Engineer: A methionine on one helix of our target, a bacterial DUF3303 domain-containing protein, lies against a cluster of nanobody side chains.

The target is: MRFITTFKKTKECSFGSWLKLVDDLKPHMQKNGLKLIVATETEDGTRIYDIAEAETMEGITAFMSDPEVIRMRQEAGVDTDSQEVVSAVSEYHIFQN

The starting nanobody is: QLQLVESGGGLVQAGGSMRLSCAASGTTGKYIPGWHRQAPGKQRELVARIFRVLTEYDDSVKGRFTISRDNTKNTVYLQMNSLKVEDTAVYYCAAQRVFSEGGKRKTETYWGQGTQVTVSS

Modelled complex:
Amino acid sequence: MRFITTFKKTKECSFGSWLKLVDDLKPHMQKNGLKLIVATETEDGTRIYDIAEAETMEGITAFMSDPEVIRMRQEAGVDTDSQEVVSAVSEYHIFQN
Amino acid sequence: QLQLVESGGGLVQAGGSMRLSCAASGTTGKYIPGWHRQAPGKQRELVARIFRVLTEYDDSVKGRFTISRDNTKNTVYLQMNSLKVEDTAVYYCAAQRVFSEGGKRKTETYWGQGTQVTVSS
């Protein structure tokens, strides 16, 4: 299943720092059948939107509720309580311009 | 402790419609609510689940059944349309979460008491 998610973060958590967090989270995402496809940050630096894929709903809830994942995200400046699923989606495309 | 109470079951003619409700007595935000059913002589099977805006359906009910929720009432609904005799079963509301504890994957599941749905020809 594929979906758009969003969450808040502090401005002190730069996009580059957030990408480092994603790298550190990779084992947890792989364990739970999750991957990120594309991510972007709002101009004010306070919110991320991403397209993610999950093999199962169980993987999503296991990842989001894992105390270690929560700790890692919060320490990086993510507001874990702000996490939302914006929409289920069918297709995405990345343009090479 | 999460308690689940189903309502809305009963007898309906084939081709008819019925709506099941599942009210929860507690916070369900970490759980995946859903409906399962058990027909006579068969194992309990998943019918539909909902998490946020994400939904999953068993292939046998896709296009006929719709799961939805009202967060203000802490209630999940199953709208059943175009009912068939093979939909006859006890329907159970469930709420599940999968989490890690001590490095092990754990599942916590709460079940309602079940409500009988009988579809007559």
């Amino acid at each position: 299943m594929r979906f758009i998610t969003t969450f808040k973060k502090t401005k002190e958590c730069s996009f580059g720092s957030w990408l480092k967090l994603v790298d550190d989270l990779k084992p947890h995402m792989q364990k739970n059948g999750l991957k990120l496809i594309v991510a972007t940050e709002t101009e004010d630096g306070t919110r991320i939107y991403d397209i993610a894929e999950a093999e199962t709903m169980e993987g999503i809830t296991a990842f989001m509720s894992d105390p270690e994942v929560i700790r890692m995200r919060q320490e990086a400046g993510v507001d874990t309580d702000s996490q939302e699923v914006v929409s289920a989606v069918s297709e995405y495309h990345i343009f090479q311009n | 402790q999460l308690q689940l109470v189903e309502s809305g079951g009963g007898l309906v003619q084939a081709g008819g419609s019925m709506r099941l409700s599942c009210a929860a007595s507690g916070t369900t935000g970490k759980y995946i609510p859903g409906w399962h059913r058990q027909a006579p002589g068969k194992q309990r099977e998943l019918v539909a689940r909902i998490f946020r805006v994400l939904t999953e359906y068993d292939d046998s009910v896709k296009g006929r059944f719709t799961i939805s929720r009202d967060n203000t009432k802490n209630t999940v609904y199953l709208q059943m349309n175009s009912l068939k005799v093979e939909d006859t079963a006890v329907y159970y509301c469930a709420a599940q979460r999968v989490f890690s504890e001590g490095g092990k994957r754990k599942t916590e599941t709460y079940w309602g008491q079940g409500t009988q749905v009988t579809v007559s020809s």

Analyst: Every structure and outcome here is computed, with nothing measured. Numbering is sequential along each chain, without an antibody scheme. Each mutant is compared with the parent sequence, the best design so far.

Engineer: In the binder's CDR2, Leu54 rests against the target's strand residues Phe3, Val85 and Ala88. What does Leu54Phe do?

Analyst: It comes out behind in the prediction, with no reliable placement on the target. The rigid ring may be too bulky for this hydrophobic patch.

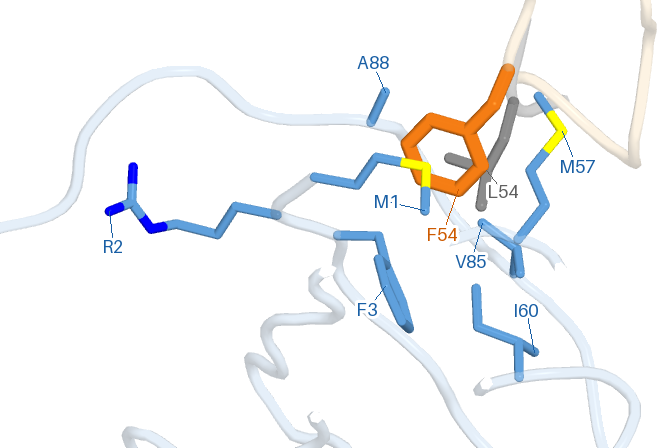
Leu54Phe, with the old side chain gray, the new one orange and target residues, including Phe3, Val85 and Ala88, blue. Each close-up shows one of several predicted models, with close polar atoms joined by dashes; the discussion ignores those that don't recur across predictions.

Engineer: And Leu54Val, against that same patch?

Analyst: It underperforms heavily in silico, and the pose is uncertain. Valine is hydrophobic but probably too short to reach.

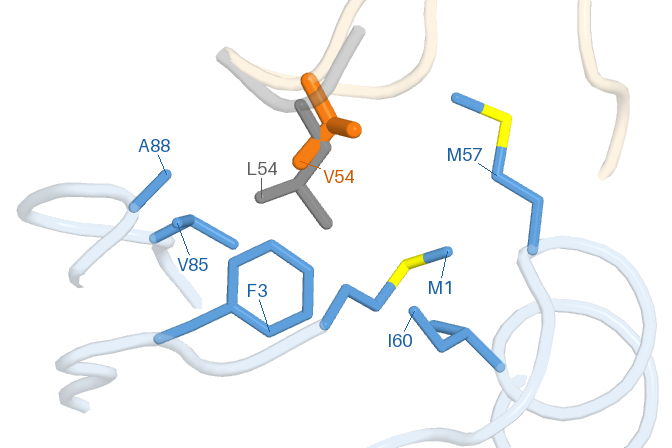
Leu54Val near target Phe3, Val85 and Ala88.

Engineer: What about Leu54Gln there?

Analyst: It is far inferior by the score, again without a dependable complex. Glutamine has the reach, but burying its polar amide among nonpolar groups is likely costly.

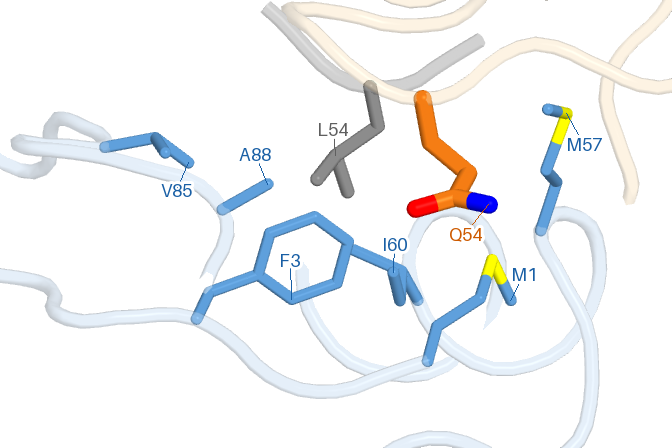
Leu54Gln beside target Phe3, Val85 and Ala88.

Engineer: Binder Glu56 only grazes that methionine, target Met57. How does Glu56Leu fare?

Analyst: It falls far behind in the prediction. No trustworthy pose emerges, and glutamate's faint contact doesn't explain the drop.

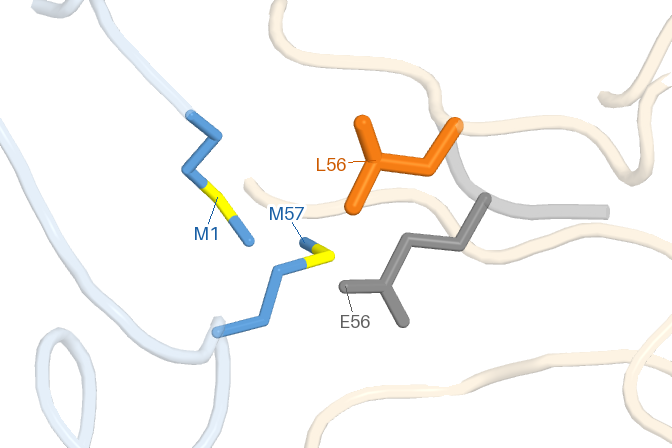
Glu56Leu with target Met1 and Met57.

Engineer: Back at the leucine facing target Phe3, Val85 and Ala88, what of Leu54Ile?

Analyst: That mutant underperforms in silico and docks uncertainly. Isoleucine matches leucine's size but branches nearer the backbone, so shape seems to matter alongside hydrophobicity.

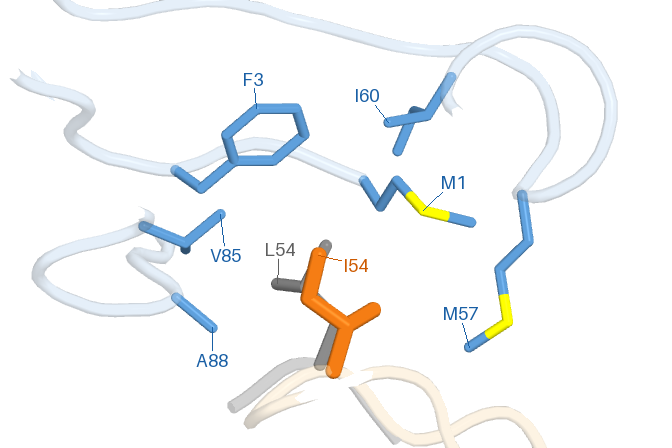
Leu54Ile near target Phe3, Val85 and Ala88.

Engineer: In CDR3, Val98 leans on the target's helical Glu58 and Ala62, with a backbone-to-backbone hydrogen bond to the latter. What happens with Val98Asn?

Analyst: It is inferior by the score, and its contacts can't be assigned confidently. Polar asparagine may sit less well on that helix surface.

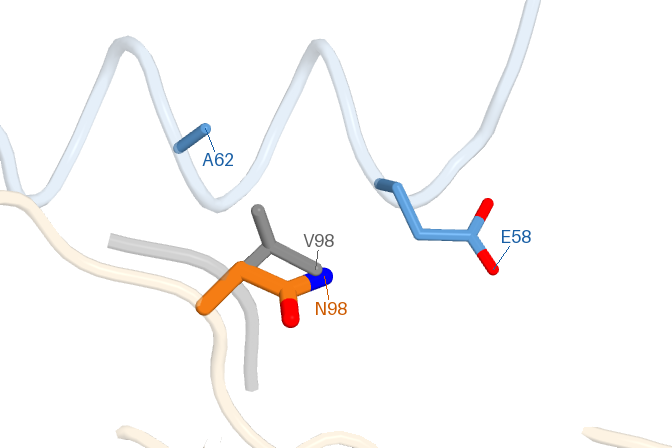
Val98Asn with target Glu58 and Ala62.

Engineer: Its neighbour Phe99 just brushes target Ser65. And Phe99Asn?

Analyst: It comes out level in the prediction and isn't kept. Asparagine hydrogen-bonds to Ser65, perhaps merely replacing a bond to water.

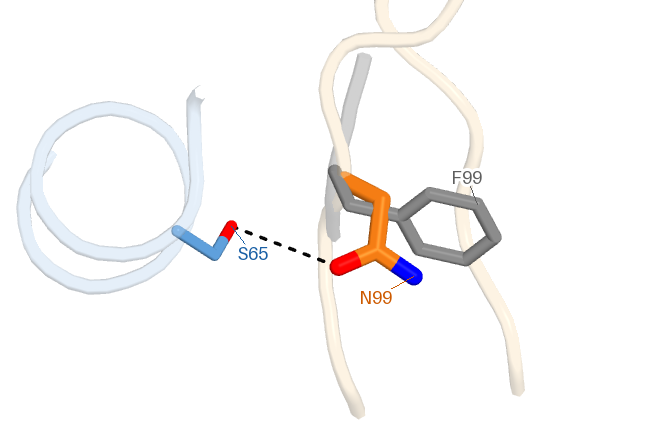
Phe99Asn beside target Ser65.

Engineer: Thr55 in CDR2 has only glancing contact with target Met57. What does Thr55Phe give?

Analyst: The mutant underperforms in silico. Its placement is unreliable, and the contacts offer no clear cause.

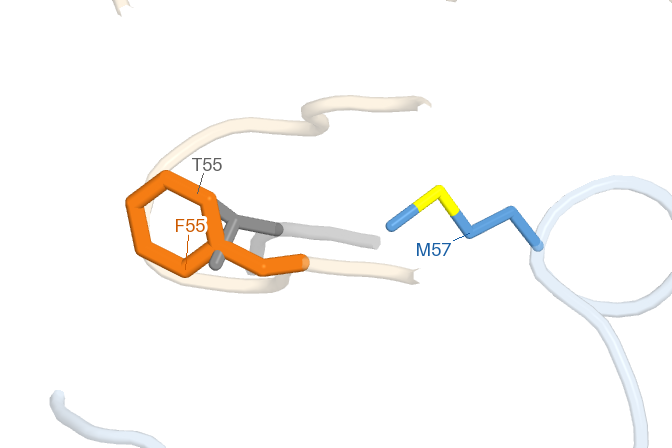
Thr55Phe near target Met57.

Engineer: Ser100 in CDR3 skims target Asp66 and Pro67. How about Ser100Thr?

Analyst: It comes out ahead in the prediction and becomes the parent sequence. Thr100 hydrogen-bonds to the backbone of target Ala62, bonds through its own backbone to Ser65, and rests against Asp66. Binder Val98 trades packing against Ala62 for a backbone hydrogen bond to target Thr61. Threonine's branched side chain may steady the loop along the helix's end.

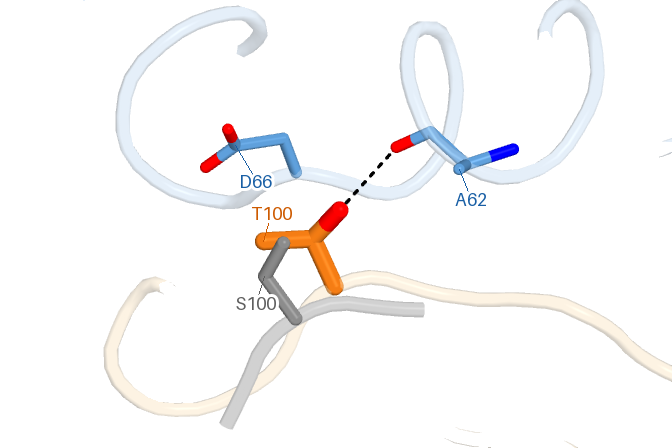
Ser100Thr with target Ala62 and Asp66.

Engineer: Arg49 in CDR2 lies against target Met57 and forms a salt bridge with Glu58. What about Arg49Leu?

Analyst: It is far inferior by the score. Leucine still meets Met57, and binder Glu56 now does too, but the salt bridge is gone. Packing apparently cannot replace that charge pairing.

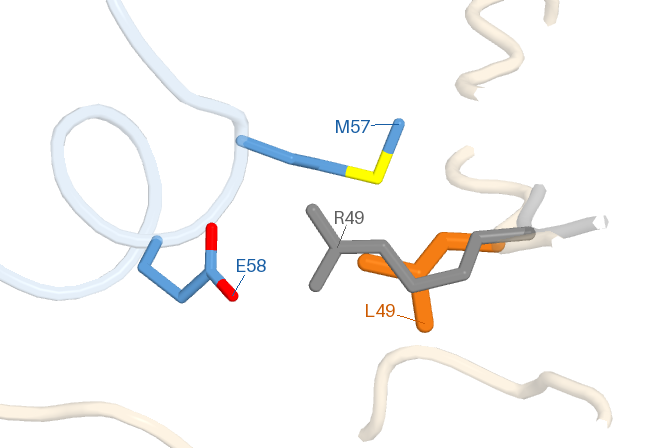
Arg49Leu beside target Met57 and Glu58.

Engineer: Gly29 in CDR1 has no consistent contact with the target. What does Gly29Arg do?

Analyst: It outperforms in silico and is carried forward with Ser100Thr. Arginine hydrogen-bonds to the backbones of target Asp81 and Gln83, while binder Val98 loses its backbone bond with target Ala62. The added reach may help, though so might simply replacing a flexible glycine.

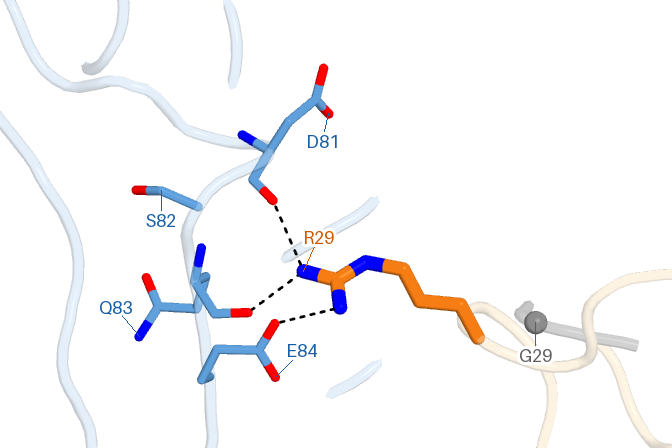
Gly29Arg near target Asp81, Gln83 and Glu84.

Engineer: Also in CDR1, Ile32 nestles against target Met57, Glu58 and Thr61. And Ile32Val?

Analyst: It lands far behind in the prediction. Valine only grazes Met57 and Thr61. Binder Phe51 picks up target Met64, but Thr100 loses its bonds to target Ala62 and Ser65, and binder Arg105 leaves Glu58. Removing a single carbon seems to shift how the nanobody sits on the helix.

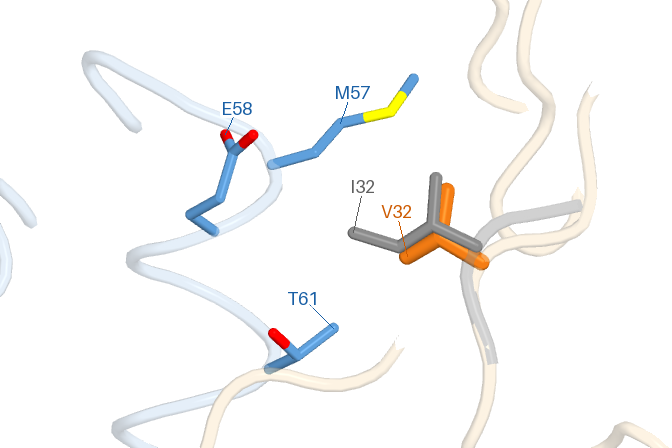
Ile32Val with target Met57, Glu58 and Thr61.

Engineer: Arg52 in CDR2 hydrogen-bonds to the backbone of target Gln83 and touches Val85. How does Arg52Thr compare?

Analyst: It is about equal by the score, so arginine stays. Threonine keeps the Val85 packing without the hydrogen bond, suggesting that bond is dispensable.

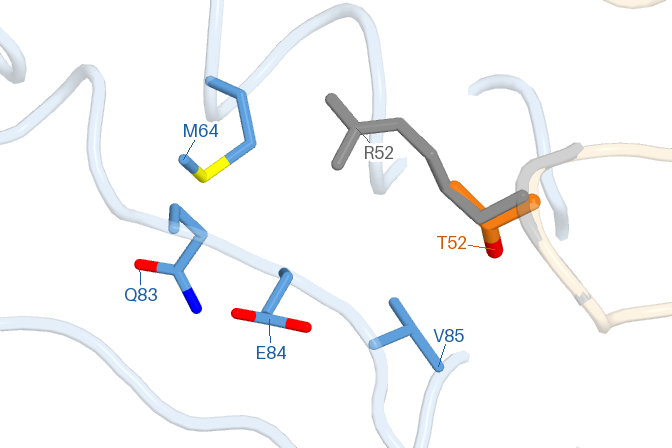
Arg52Thr near target Gln83, Glu84 and Val85.

Engineer: Binder Arg29 now bonds to the target backbone at Asp81 and Gln83. What about Arg29Asn?

Analyst: It ties in silico and isn't adopted. Asparagine finds no lasting contact, and binder Arg52 loses its bond to Gln83, so these bonds appear to add little.

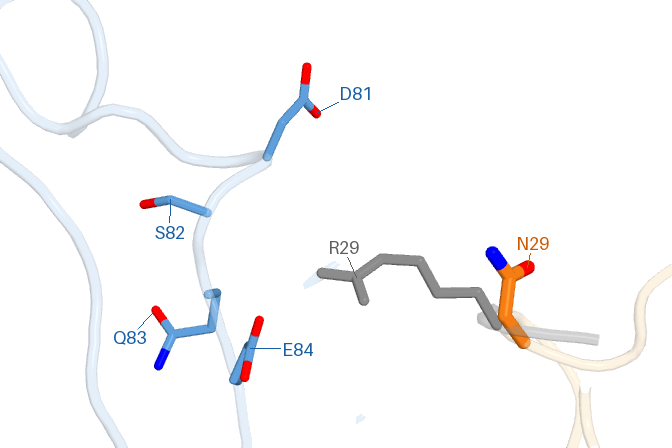
Arg29Asn beside target Asp81 and Gln83.

Engineer: And Arg29Met, replacing that same arginine?

Analyst: Level again in the prediction, so Arg29 remains. Methionine makes no persistent contact, although binder Gly103 gains a backbone hydrogen bond to target Lys31. With such different side chains performing alike, the earlier gain plausibly comes from replacing glycine.

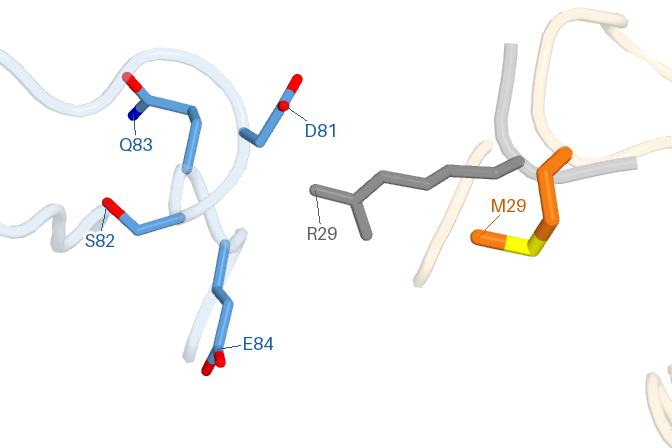
Arg29Met with target Asp81 and Gln83.

Engineer: Gln96 in CDR3 scarcely reaches target Glu58. What happens with Gln96His?

Analyst: It is superior by the score, and the swap joins the parent sequence. Histidine both lies against Glu58 and hydrogen-bonds to it. Binder Glu56 settles against target Met57 and binder Arg97 against target Thr61, while Val98 regains its backbone bond with Ala62. Binder Arg105 loses its Glu58 packing. The ring may seat CDR3 better along the helix.

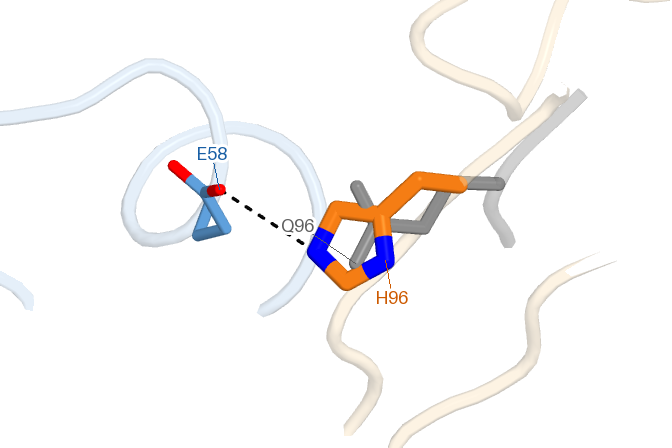
Gln96His beside target Glu58.

Engineer: Phe51 in CDR2 covers target Met57, Ile60 and Thr61. How does Phe51Ser fare?

Analyst: It underperforms by a wide margin in silico, with no credible docking arrangement. Small, polar serine presumably leaves that largely hydrophobic helix face uncovered.

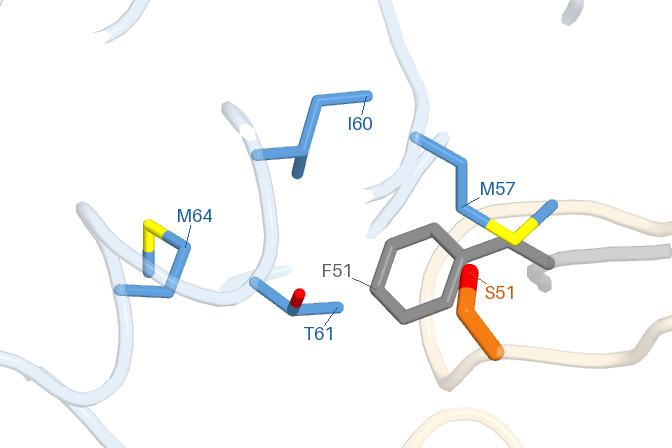
Phe51Ser near target Met57, Ile60, Thr61 and Met64.

Engineer: Binder Thr100 bonds to target Ala62 and Ser65 and touches Asp66. What of Thr100His?

Analyst: It roughly matches the parent sequence by the score, so threonine stays. Histidine preserves those contacts and adds packing against target Ala62 and Pro67. The shared contacts probably matter more than the extra surface.

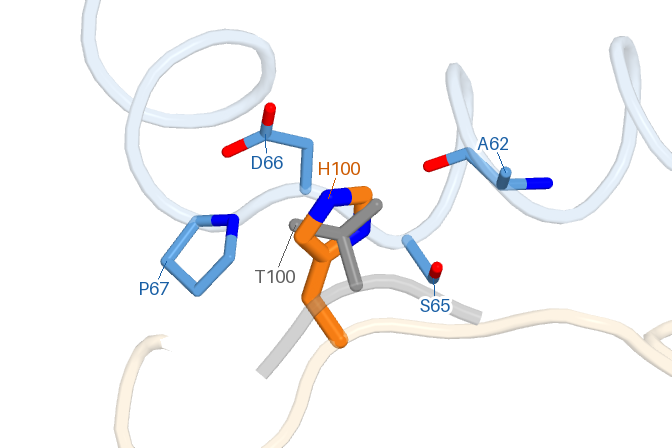
Thr100His with target Ala62, Ser65, Asp66 and Pro67.

Engineer: Binder Val98 sits against target Glu58 and Ala62, its backbone bonding to Thr61 and Ala62. And Val98Leu?

Analyst: It comes out even in the prediction and isn't kept. Leucine retains those contacts, though binder His96 loses its hydrogen bond to Glu58. Either nonpolar side chain seems adequate here.

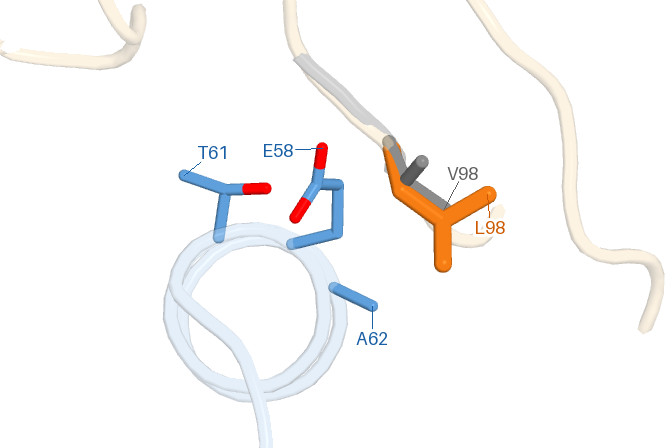
Val98Leu near target Glu58, Thr61 and Ala62.

Engineer: Which design ranks highest overall?

Analyst: Gly29Arg/Gln96His/Ser100Thr, which comes out far ahead of the start in the prediction. Its interface is confidently modelled and also shows binder Arg29 and Arg52 forming salt bridges with target Glu84, and binder Arg105 hydrogen-bonding to target Asn32.

Its sequence is: QLQLVESGGGLVQAGGSMRLSCAASGTTRKYIPGWHRQAPGKQRELVARIFRVLTEYDDSVKGRFTISRDNTKNTVYLQMNSLKVEDTAVYYCAAHRVFTEGGKRKTETYWGQGTQVTVSS

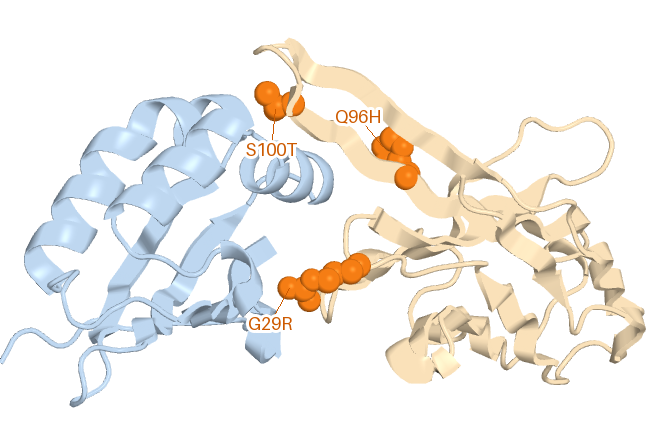
The whole final complex, with the target pale blue, the binder pale orange and the side chains of Gly29Arg/Gln96His/Ser100Thr as orange spheres.

Engineer: So what does this target want from a binder?

Analyst: The predictions favor a closely fitted hydrophobic core. Binder Ile32 and aromatic Phe51 cover the target helix around Met57 and Thr61, while binder Leu54 fits the strand patch of Phe3, Val85 and Ala88. Beside that core, target Glu58 is best served by a positive partner in binder Arg49, with His96 alongside.

Farther along the helix, they favor nonpolar valine or leucine at binder position 98, and threonine or histidine at 100 to hydrogen-bond with the target backbone. At binder position 29, arginine, asparagine and methionine all look preferable to glycine, while 52 tolerates threonine and 99 asparagine.

They disfavor shrinking binder Ile32 or Phe51, changing the shape or polarity of Leu54, removing the charge of Arg49, and putting asparagine at 98. Phenylalanine at 55 and leucine at 56 are also best avoided, so a residue with little contact is not necessarily free to change.